# Mutating a minibinder against a Uma2 family endonuclease

The target was a Uma2 family endonuclease from Methylococcaceae.

Target sequence: MRLTHFLSALVFGKAIVSVQNPLQLGDLSEPEPDFTLLKPNADFYCSRHPNANDVLLLIEVADSSLSFDQNQKLRLYATHNIPEYWLMNLNDPCVEIYRQPHGDCYGEKTALRVGDSITLSQLDQITINIADIL

Starting binder sequence: SREEEEFEDLAFSLLETYNELFNVVPRNGSKKRFDELAERFEGLFKQLEAMMKKGKMNSVTTKKVQEAKKLYQRMKKVWAKAQQ

Co-folded model of the target and the binder:
């Protein structure tokens, strides 16, 4: 199942799904997250890249547990107060969900698997069954 | 019914196509890619519009289809300016 296919319809009108597009985090960082749910924008981010305040959810997909690079990404996103961060591991199929950014880390971490569901923290009317995205 | 399921499937494809168009715009992406997706969007919308004229379809989905059309038309204008 393609993640953008599922999410595009689910969040329509409330968020837009951005795929590997630049995200401006401070002056020195411009990552291209695998997937981001962005607040709607009237000119479709044509005049500027999205920044941290535009982000409702950020998703990175990994093929394994990564040590250095994934730790650096997690610190980057927490430092810039990305409110909800998901690390999807397709090989040990689970979704690690990080919330409550504080400094360079997240105060909450949960691992969910097929059979679990979660309601988005920034879009509380949107509930996702993990089976639909793994 | 079969017609209602087809309506939902086409609407789903329309919303996905709209989101794909969005992903072309912020990267100032390929004009060819945008034009292909726009043609697909317009074809899907014509089918959905015809189905909505024939009968009663899910009201929530109908509103999403109509809103996607409005957003698409606005996106086309933004994209056209960016290509100048």
């Amino acid at each position: 199942m393609r993640l953008t296919h599922f999410l595009s319809a689910l969040v329509f009108g409330k968020a837009i799904v951005s795929v590997q597009n630049p995200l401006q985090l401070g002056d020195l960082s411009e990552p291209e997250p695998d997937f981001t749910l962005l607040k709607p924008n009237a000119d479709f981010y044509c005049s500027r890249h999205p920044n941290a305040n535009d982000v409702l959810l950020l998703i990175e997909v990994a093929d394994s547990s990564l040590s250095f690079d994934q730790n650096q990404k997690l610190r980057l996103y927490a430092t810039h107060n990305i409110p909800e961060y998901w690390l999807m591991n397709l090989n040990d199929p689970c979704v690690e969900i990080y919330r409550q950014p504080h400094g360079d880390c997240y105060g909450e971490k949960t691992a969910l698997r097929v059979g679990d569901s979660i309601t988005l923290s920034q879009l509380d009317q949107i509930t996702i069954n993990i089976a639909d995205i793994l | 019914s079969r017609e209602e399921e087809e309506f939902e499937d086409l609407a789903f494809s329309l919303l996905e196509t709209y989101n794909e168009l969005f992903n072309v715009v912020p990267r100032n992406g390929s004009k060819k890619r945008f034009d292909e997706l726009a043609e697909r969007f317009e074809g899907l919308f014509k089918q959905l519009e015809a189905m909505m004229k024939k009968g009663k379809m899910n009201s929530v989905t109908t509103k999403k289809v109509q809103e996607a059309k409005k957003l698409y038309q606005r996106m086309k204008k933004v994209w056209a300016k960016a290509q100048q």

All structures and outcomes here were predicted by computation, and none was tested experimentally.

1. Glu16Phe + Glu39Lys + Met75Ile left predicted affinity about level with the starting design, which remained the reference. In binder helix 1, Phe16 gave up the glutamate's hydrogen bond to target His5 and lay against that residue and Thr4 instead. In helix 3, Ile75 touched target Phe44 as the methionine had, and binder Tyr18 joined it there. Position 39, in helix 2, had no lasting contact with the target either way.

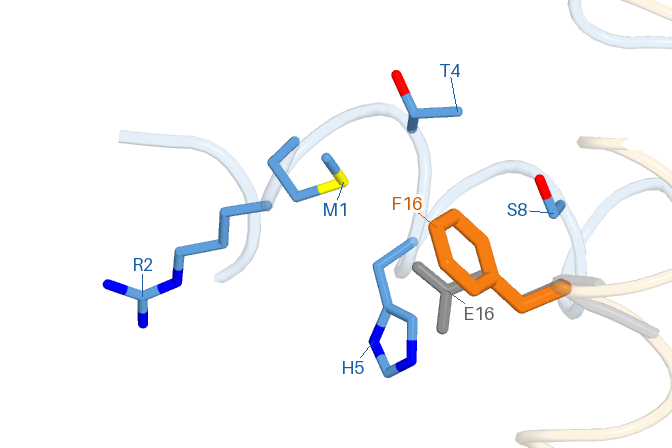
Glu16Phe near target Thr4, His5 and Ser8, with the old side chain in gray, the new one in orange and target residues in blue. Only one of the repeated predictions is pictured each time, with dashes for its possible hydrogen bonds; the description keeps to bonds found in a majority of the models.

2. Ala82Met raised predicted affinity, and this mutant became the reference. The alanine, near the end of helix 3, had only grazed target Cys46, whereas methionine packed against it. The longer, flexible side chain probably closed a gap, giving the fairly nonpolar cysteine a suitable partner.

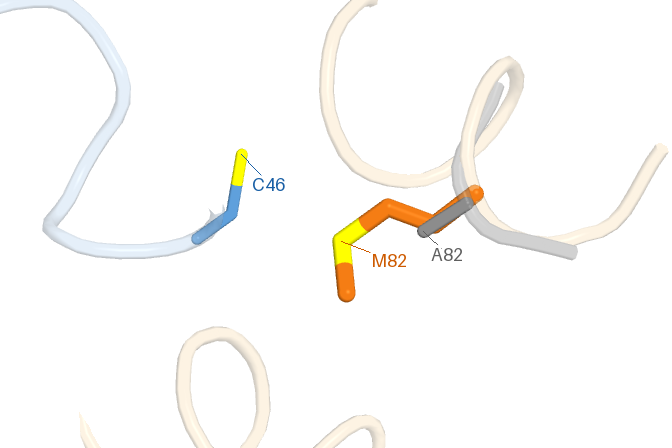
Ala82Met beside target Cys46.

3. With Phe12His + Tyr18Leu + Glu67Lys, predicted affinity fell sharply. Binder His12 stayed against target His5 and Ala9 and even added hydrogen bonds to His5, while Lys67 kept the contact with target Phe12. However, binder Tyr18 had covered target Phe12 and Ile16, and the leucine scarcely reached the former. Binder Asn19 also lost target Ile16, and binder Phe22 lost target Ser18 and Tyr45. Looser packing along helix 1 may have outweighed the new bonds, though no single mutation could be blamed.

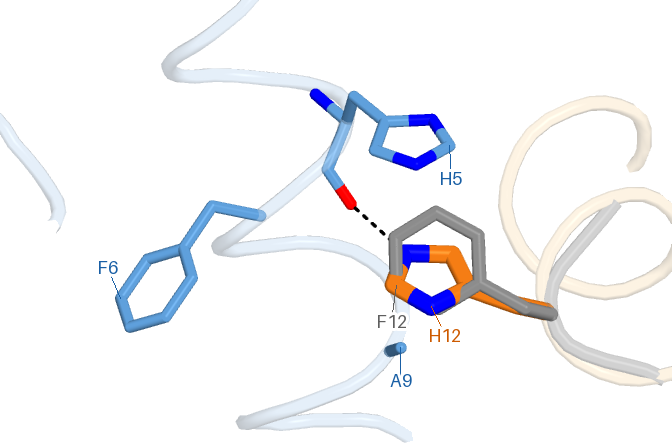
Phe12His with target His5, Phe6 and Ala9.

4. Phe12Val + Val25Ile + Lys70Glu increased predicted affinity, and all three mutations were carried forward. Binder Val12 kept target Ala9 but let go of His5, and position 70 made no persistent contact. Further along helix 1, Ile25 settled against target Phe44 and Cys46, which the valine had only brushed. An extra carbon against this hydrophobic loop was a plausible source of the gain, but it was not tested alone.

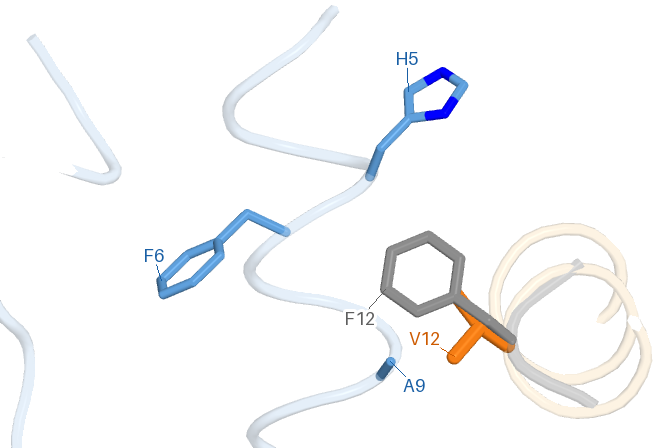
Phe12Val with target His5, Phe6 and Ala9.

5. Asn23Gln + Pro26Met + Gln66Lys was expected to reduce affinity and was not kept. Like the asparagine, binder Gln23 hydrogen-bonded to target Asn21 and to the backbone of the target strand at Val17 and Val19. Binder Met26 retained the proline's contact with target Asn21 and added Pro50, while position 66 stayed off the interface. Binder Lys64 gained a bond to the backbone of target Ala9, and binder Tyr18 lost target Ile16. These contacts did not clearly explain the decline, although fitting a longer amide into the same bonds may have displaced helix 1.

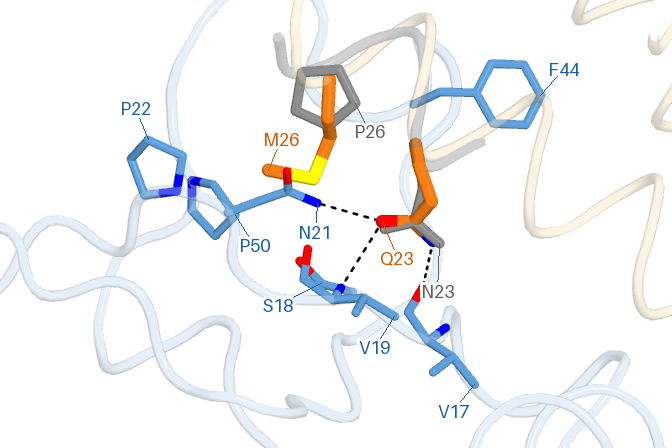
Asn23Gln + Pro26Met near target Val17, Val19, Asn21 and Pro50.

6. Predicted affinity decreased with Met75Ala. The alanine still touched target Phe44, and binder Tyr18 picked up a contact with that ring, but binder Pro26 came away from target Asn21. Since this was the only mutation, the cost traced to position 75, where a methyl group presumably buried less of the ring than methionine had.

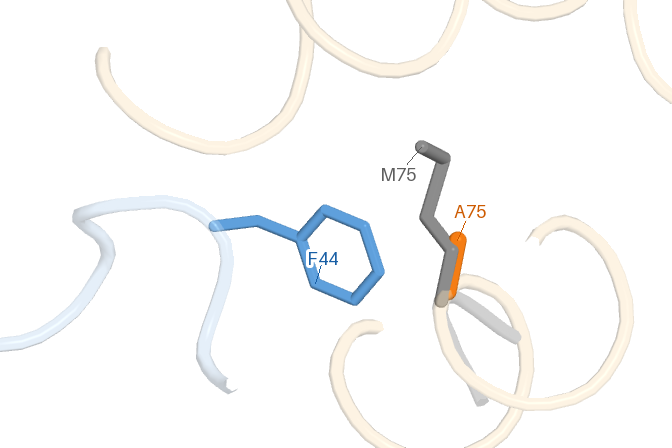
Met75Ala beside target Phe44.

7. Glu16Leu made little difference to predicted affinity, so the reference stood. Leucine rested on target His5 without the glutamate's hydrogen bond, and binder Val12 lost target Ala9. The bond seemed to be worth little, as is common where water competes for polar groups, or else nonpolar contact made up for it.

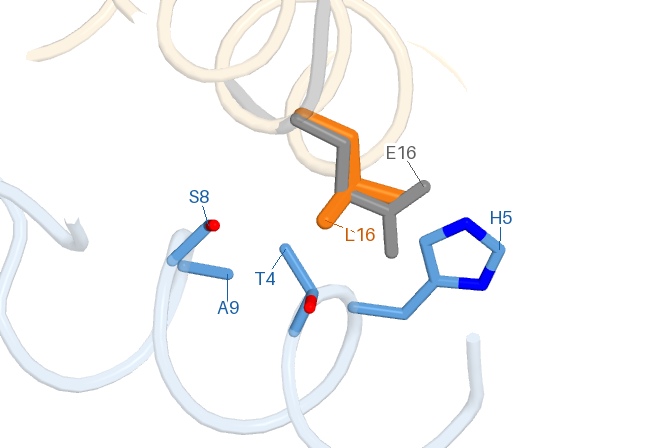
Glu16Leu with target Thr4, His5, Ser8 and Ala9.

8. Asn23Gln + Glu67Leu + Met75Ala brought a large fall in predicted affinity. This time binder Gln23 kept its bonds to target Val17 and Asn21 but lost the one to the Val19 backbone. Leu67 and Ala75 still met target Phe12 and Phe44, respectively. Binder Tyr18 traded target Ile16 for Phe44 and binder Lys64 bonded to the target backbone at Ala9, while binder Asn19 and Ile25 lost target Ser8 and Cys46. Met75Ala had already been unfavorable alone, and poorer bonding to the strand may have compounded it.

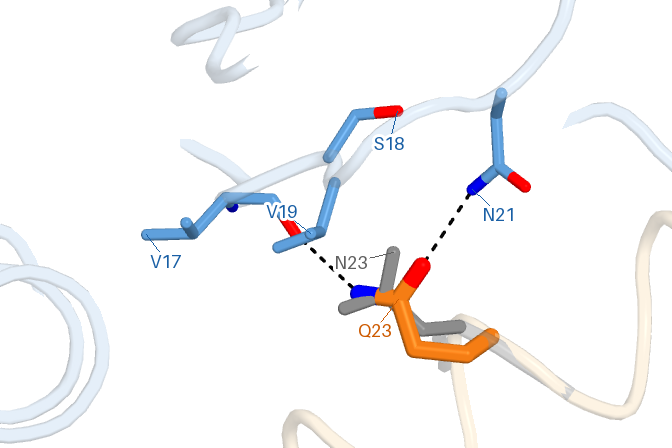
Asn23Gln with target Val17, Ser18, Val19 and Asn21.

9. Met75Phe was expected to reduce affinity greatly. The new ring touched target Phe44, but binder Ile25 lost its contact with that residue, and binder Val78 and Tyr18 parted from target Asp43 and Ile16. A rigid, bulky side chain probably crowded its neighbors. Together with the alanine result, this suggested that position 75 needed the appropriate size and shape as well as hydrophobicity.

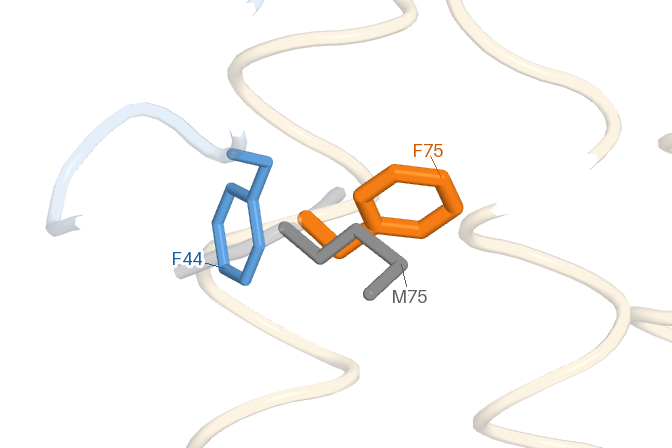
Met75Phe beside target Phe44.

10. Predicted affinity held steady with Leu15Met, and the reference kept its leucine. Both side chains reached from helix 1 to target Ala9 and Phe12. Being nonpolar and similar in volume, they apparently covered this patch about equally well.

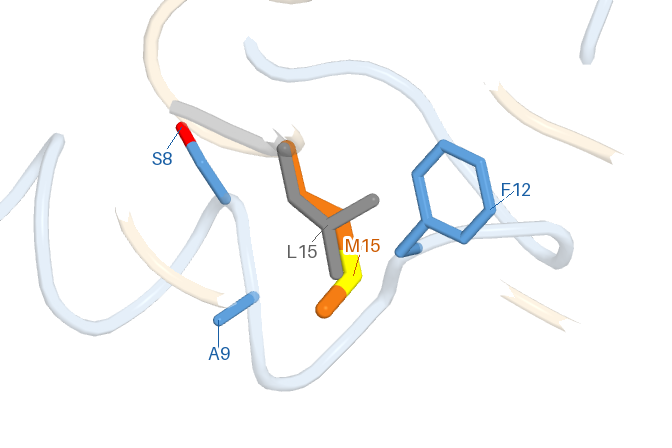
Leu15Met with target Ser8, Ala9 and Phe12.

11. Val12Trp + Leu15Ile + Tyr18Phe decreased predicted affinity. Binder Trp12 reached target His5 as well as Ala9, and Ile15 kept target Phe12 while shifting from Ala9 to Ser8. Binder Phe18 also held target Phe12 but lost Ile16, and binder Ile25 slipped off target Phe44. The added bulk or altered branching may have changed how helix 1 sat, but the three effects could not be separated.

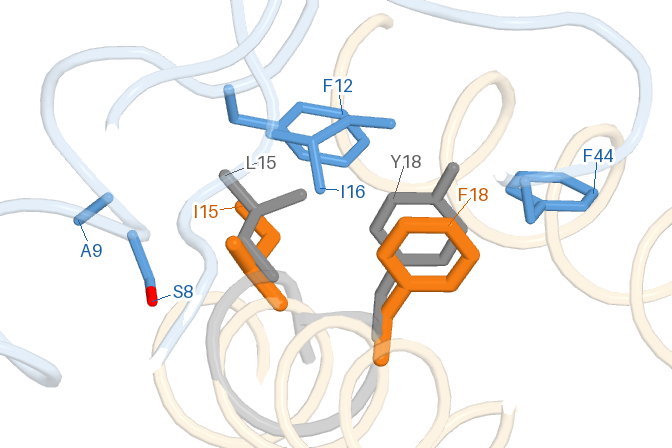
Leu15Ile + Tyr18Phe among target Ser8, Ala9, Phe12, Ile16 and Phe44.

12. Glu16Lys left predicted affinity essentially unchanged and was not adopted. Lysine lay against target His5, again without the hydrogen bond. That even a charge reversal was tolerated argued against an important electrostatic role for binder position 16.

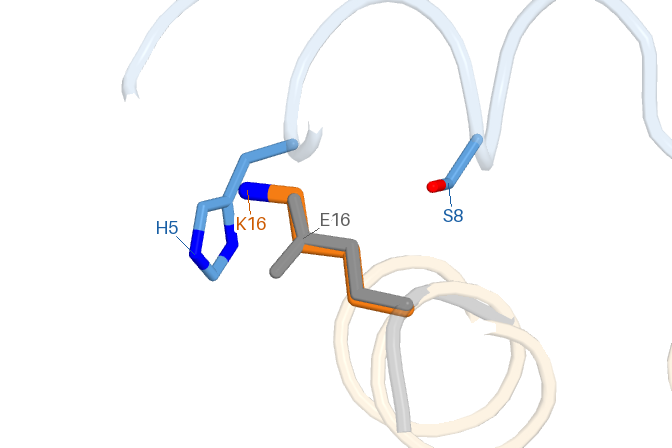
Glu16Lys with target His5 and Ser8.

13. For Leu15Glu + Lys64Leu + Met75Phe, predicted affinity fell steeply. The mutant could not be placed reliably on the target, so its contacts were unknown. In the reference, Leu15 had touched target Ala9 and Phe12, Lys64 target Phe12, and Met75 target Phe44. Met75Phe had been very costly by itself, and putting a carboxylate against a nonpolar patch probably added to the damage.

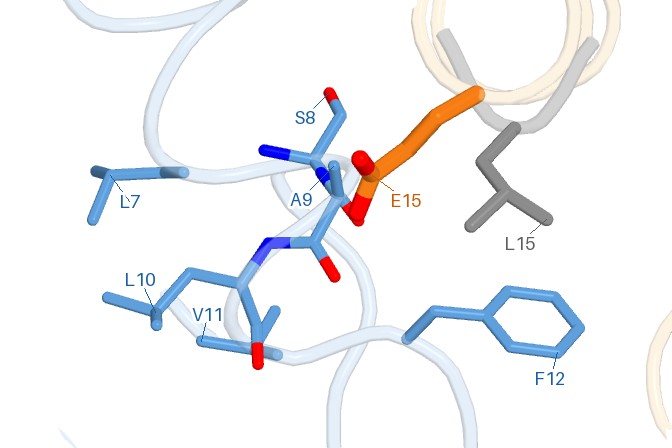
Leu15Glu, with the mutant laid onto the reference pose, near target Ser8, Ala9 and Phe12.

14. Ser13Asp + Phe22Ala + Pro26Met was expected to enhance affinity and became the new reference. Binder Phe22 had contacted target Ile16, Ser18, Phe44 and Tyr45, whereas the alanine only skimmed Ile16 and Phe44. One helical turn along, Met26 spread over target Ser18, Asn21, Leu38 and Tyr45, where proline had met just Asn21. Binder Asp13 hardly reached target His5. Binder Glu16 gained target Ser8, binder Tyr18 exchanged target Ile16 for Phe44, and binder Asn23 lost its packing against target Val19 while keeping the hydrogen bond. In mutant 5, with Phe22 still present, Met26 had reached only target Asn21 and Pro50. Removing the ring may therefore have made room for the methionine, although that pair was never tested in isolation.

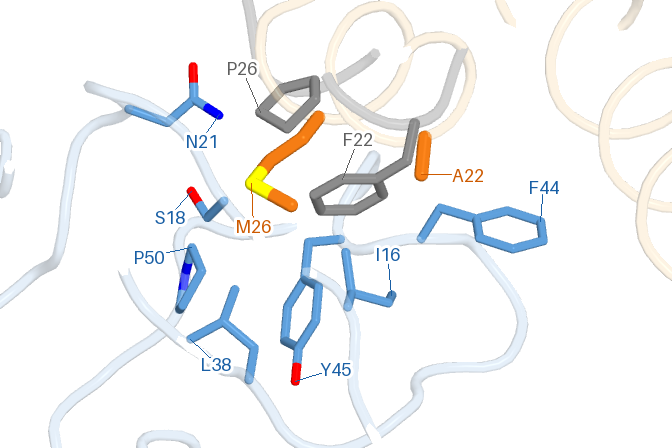
Phe22Ala + Pro26Met among target Ile16, Ser18, Asn21, Leu38, Phe44 and Tyr45.

15. Predicted affinity fell with Leu15Trp + Glu16Arg + Arg74Leu. Binder Trp15 kept target Ala9 and Phe12, and Leu74 touched target Ala42 in addition to Phe44. Arg16 preserved a bond that Glu16 made to the backbone of target His5 in this reference, but lost the bond to its side chain and the contact with target Ser8. Binder Asn19 gained a bond to that serine, while binder Val12 lost a contact it had regained with target His5. Since position 16 had tolerated varied side chains, the bulk of Trp15 was a reasonable but unproven suspect.

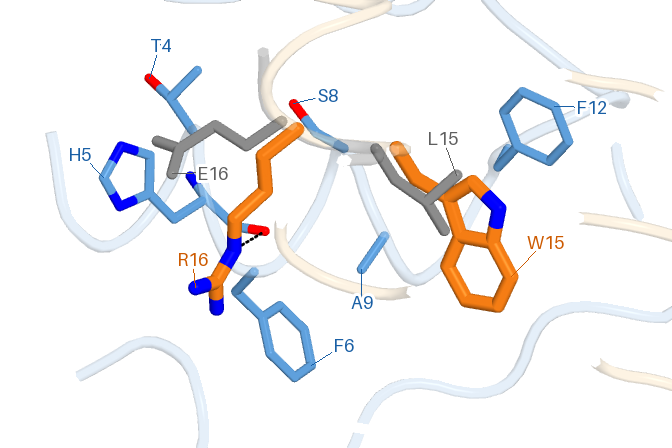
Leu15Trp + Glu16Arg near target His5, Ser8, Ala9 and Phe12.

16. Glu16Asn + Glu67Val + Arg74Val produced a large decrease in predicted affinity. The binder took up a different pose, in which Asn16 had no stable partner. Position 67 moved from target Phe12 to Leu3 and Phe35, and position 74 from target Phe44 to Thr4. Valine is short and poorly suited to helices, so two of them may have weakened helix 3 where it had met the target's aromatic rings.

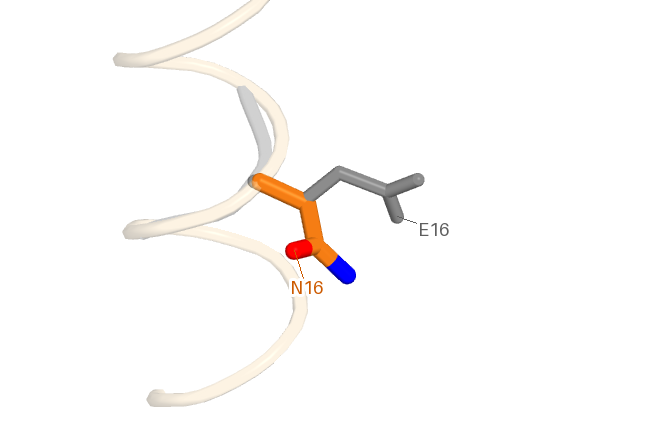
Glu16Asn, with the reference binder laid onto the new pose and no target residue near enough to draw.

17. Tyr18Ser + Glu67Asp + Arg74Leu had no clear effect on predicted affinity, and the reference was retained. Binder Ser18 lost target Phe44, and both it and Asp67 made only glancing contact with target Phe12. Binder Leu74 stayed on target Phe44, joined by binder Leu71, while binder Ile25 and Val78 left target Cys46. The leucines may have compensated, but the contacts did not fully explain why so much lost packing cost so little.

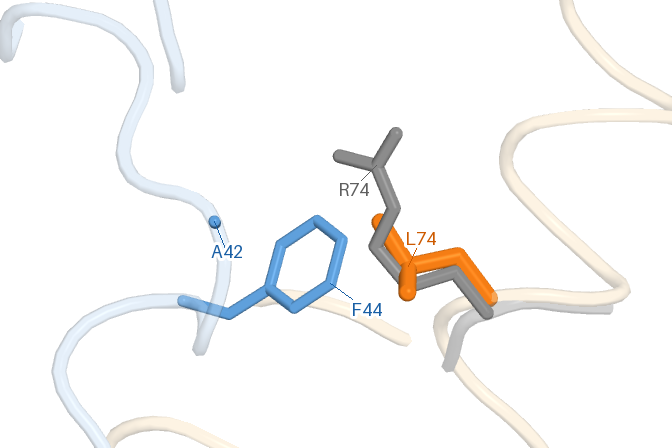
Arg74Leu with target Ala42 and Phe44.

The best design overall was mutant 14, which carried Phe12Val + Ser13Asp + Phe22Ala + Val25Ile + Pro26Met + Lys70Glu + Ala82Met. Its predicted affinity was far above that of the starting design, and its interface was modelled with confidence.

Final binder sequence: SREEEEFEDLAVDLLETYNELANVIMRNGSKKRFDELAERFEGLFKQLEAMMKKGKMNSVTTKKVQEAKELYQRMKKVWAKMQQ

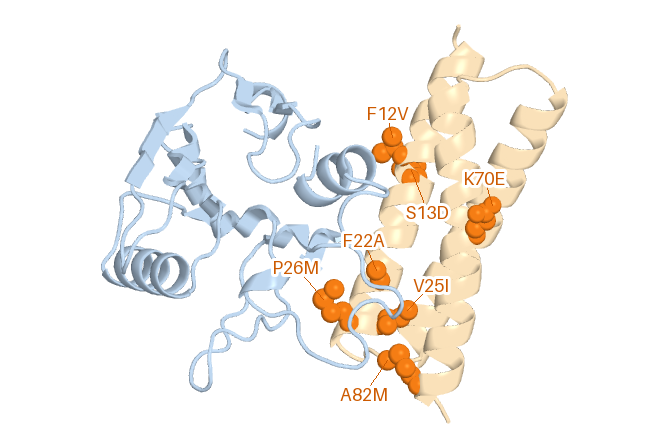
The final complex, with the target in pale blue, the binder in pale orange and the side chains that differ from the start as orange spheres.

The predictions favored a binder that surrounded two target rings with nonpolar surface from helices 1 and 3. Target Phe12 was held by binder Leu15, Tyr18, Ala68 and Leu71, along with the long side chains of Lys64 and Glu67. Target Phe44 was held by binder Tyr18, Ile25, Arg74, Met75 and Val78. Medium-sized hydrophobic residues suited both sites: leucine or methionine at binder position 15, and methionine or possibly isoleucine at 75. Met82 against target Cys46 was the only gain traced to a single mutation. Ile25, and Met26 beside a small residue at 22, were favored as parts of combinations.

Along the target strand, the favored designs used short amides, with binder Asn19 bonding to the backbone of target Val17 and Asn23 to that of Val17 and Val19. Binder Arg27 added bonds to target Val19 and Asn21. Binder position 16 was permissive, and Tyr18 proved replaceable in one combination. The predictions argued most directly against alanine or phenylalanine at binder position 75. With less certainty, because the mutations came in groups, they also disfavored a charge or a large ring at 15, glutamine at 23, and valines at 67 and 74.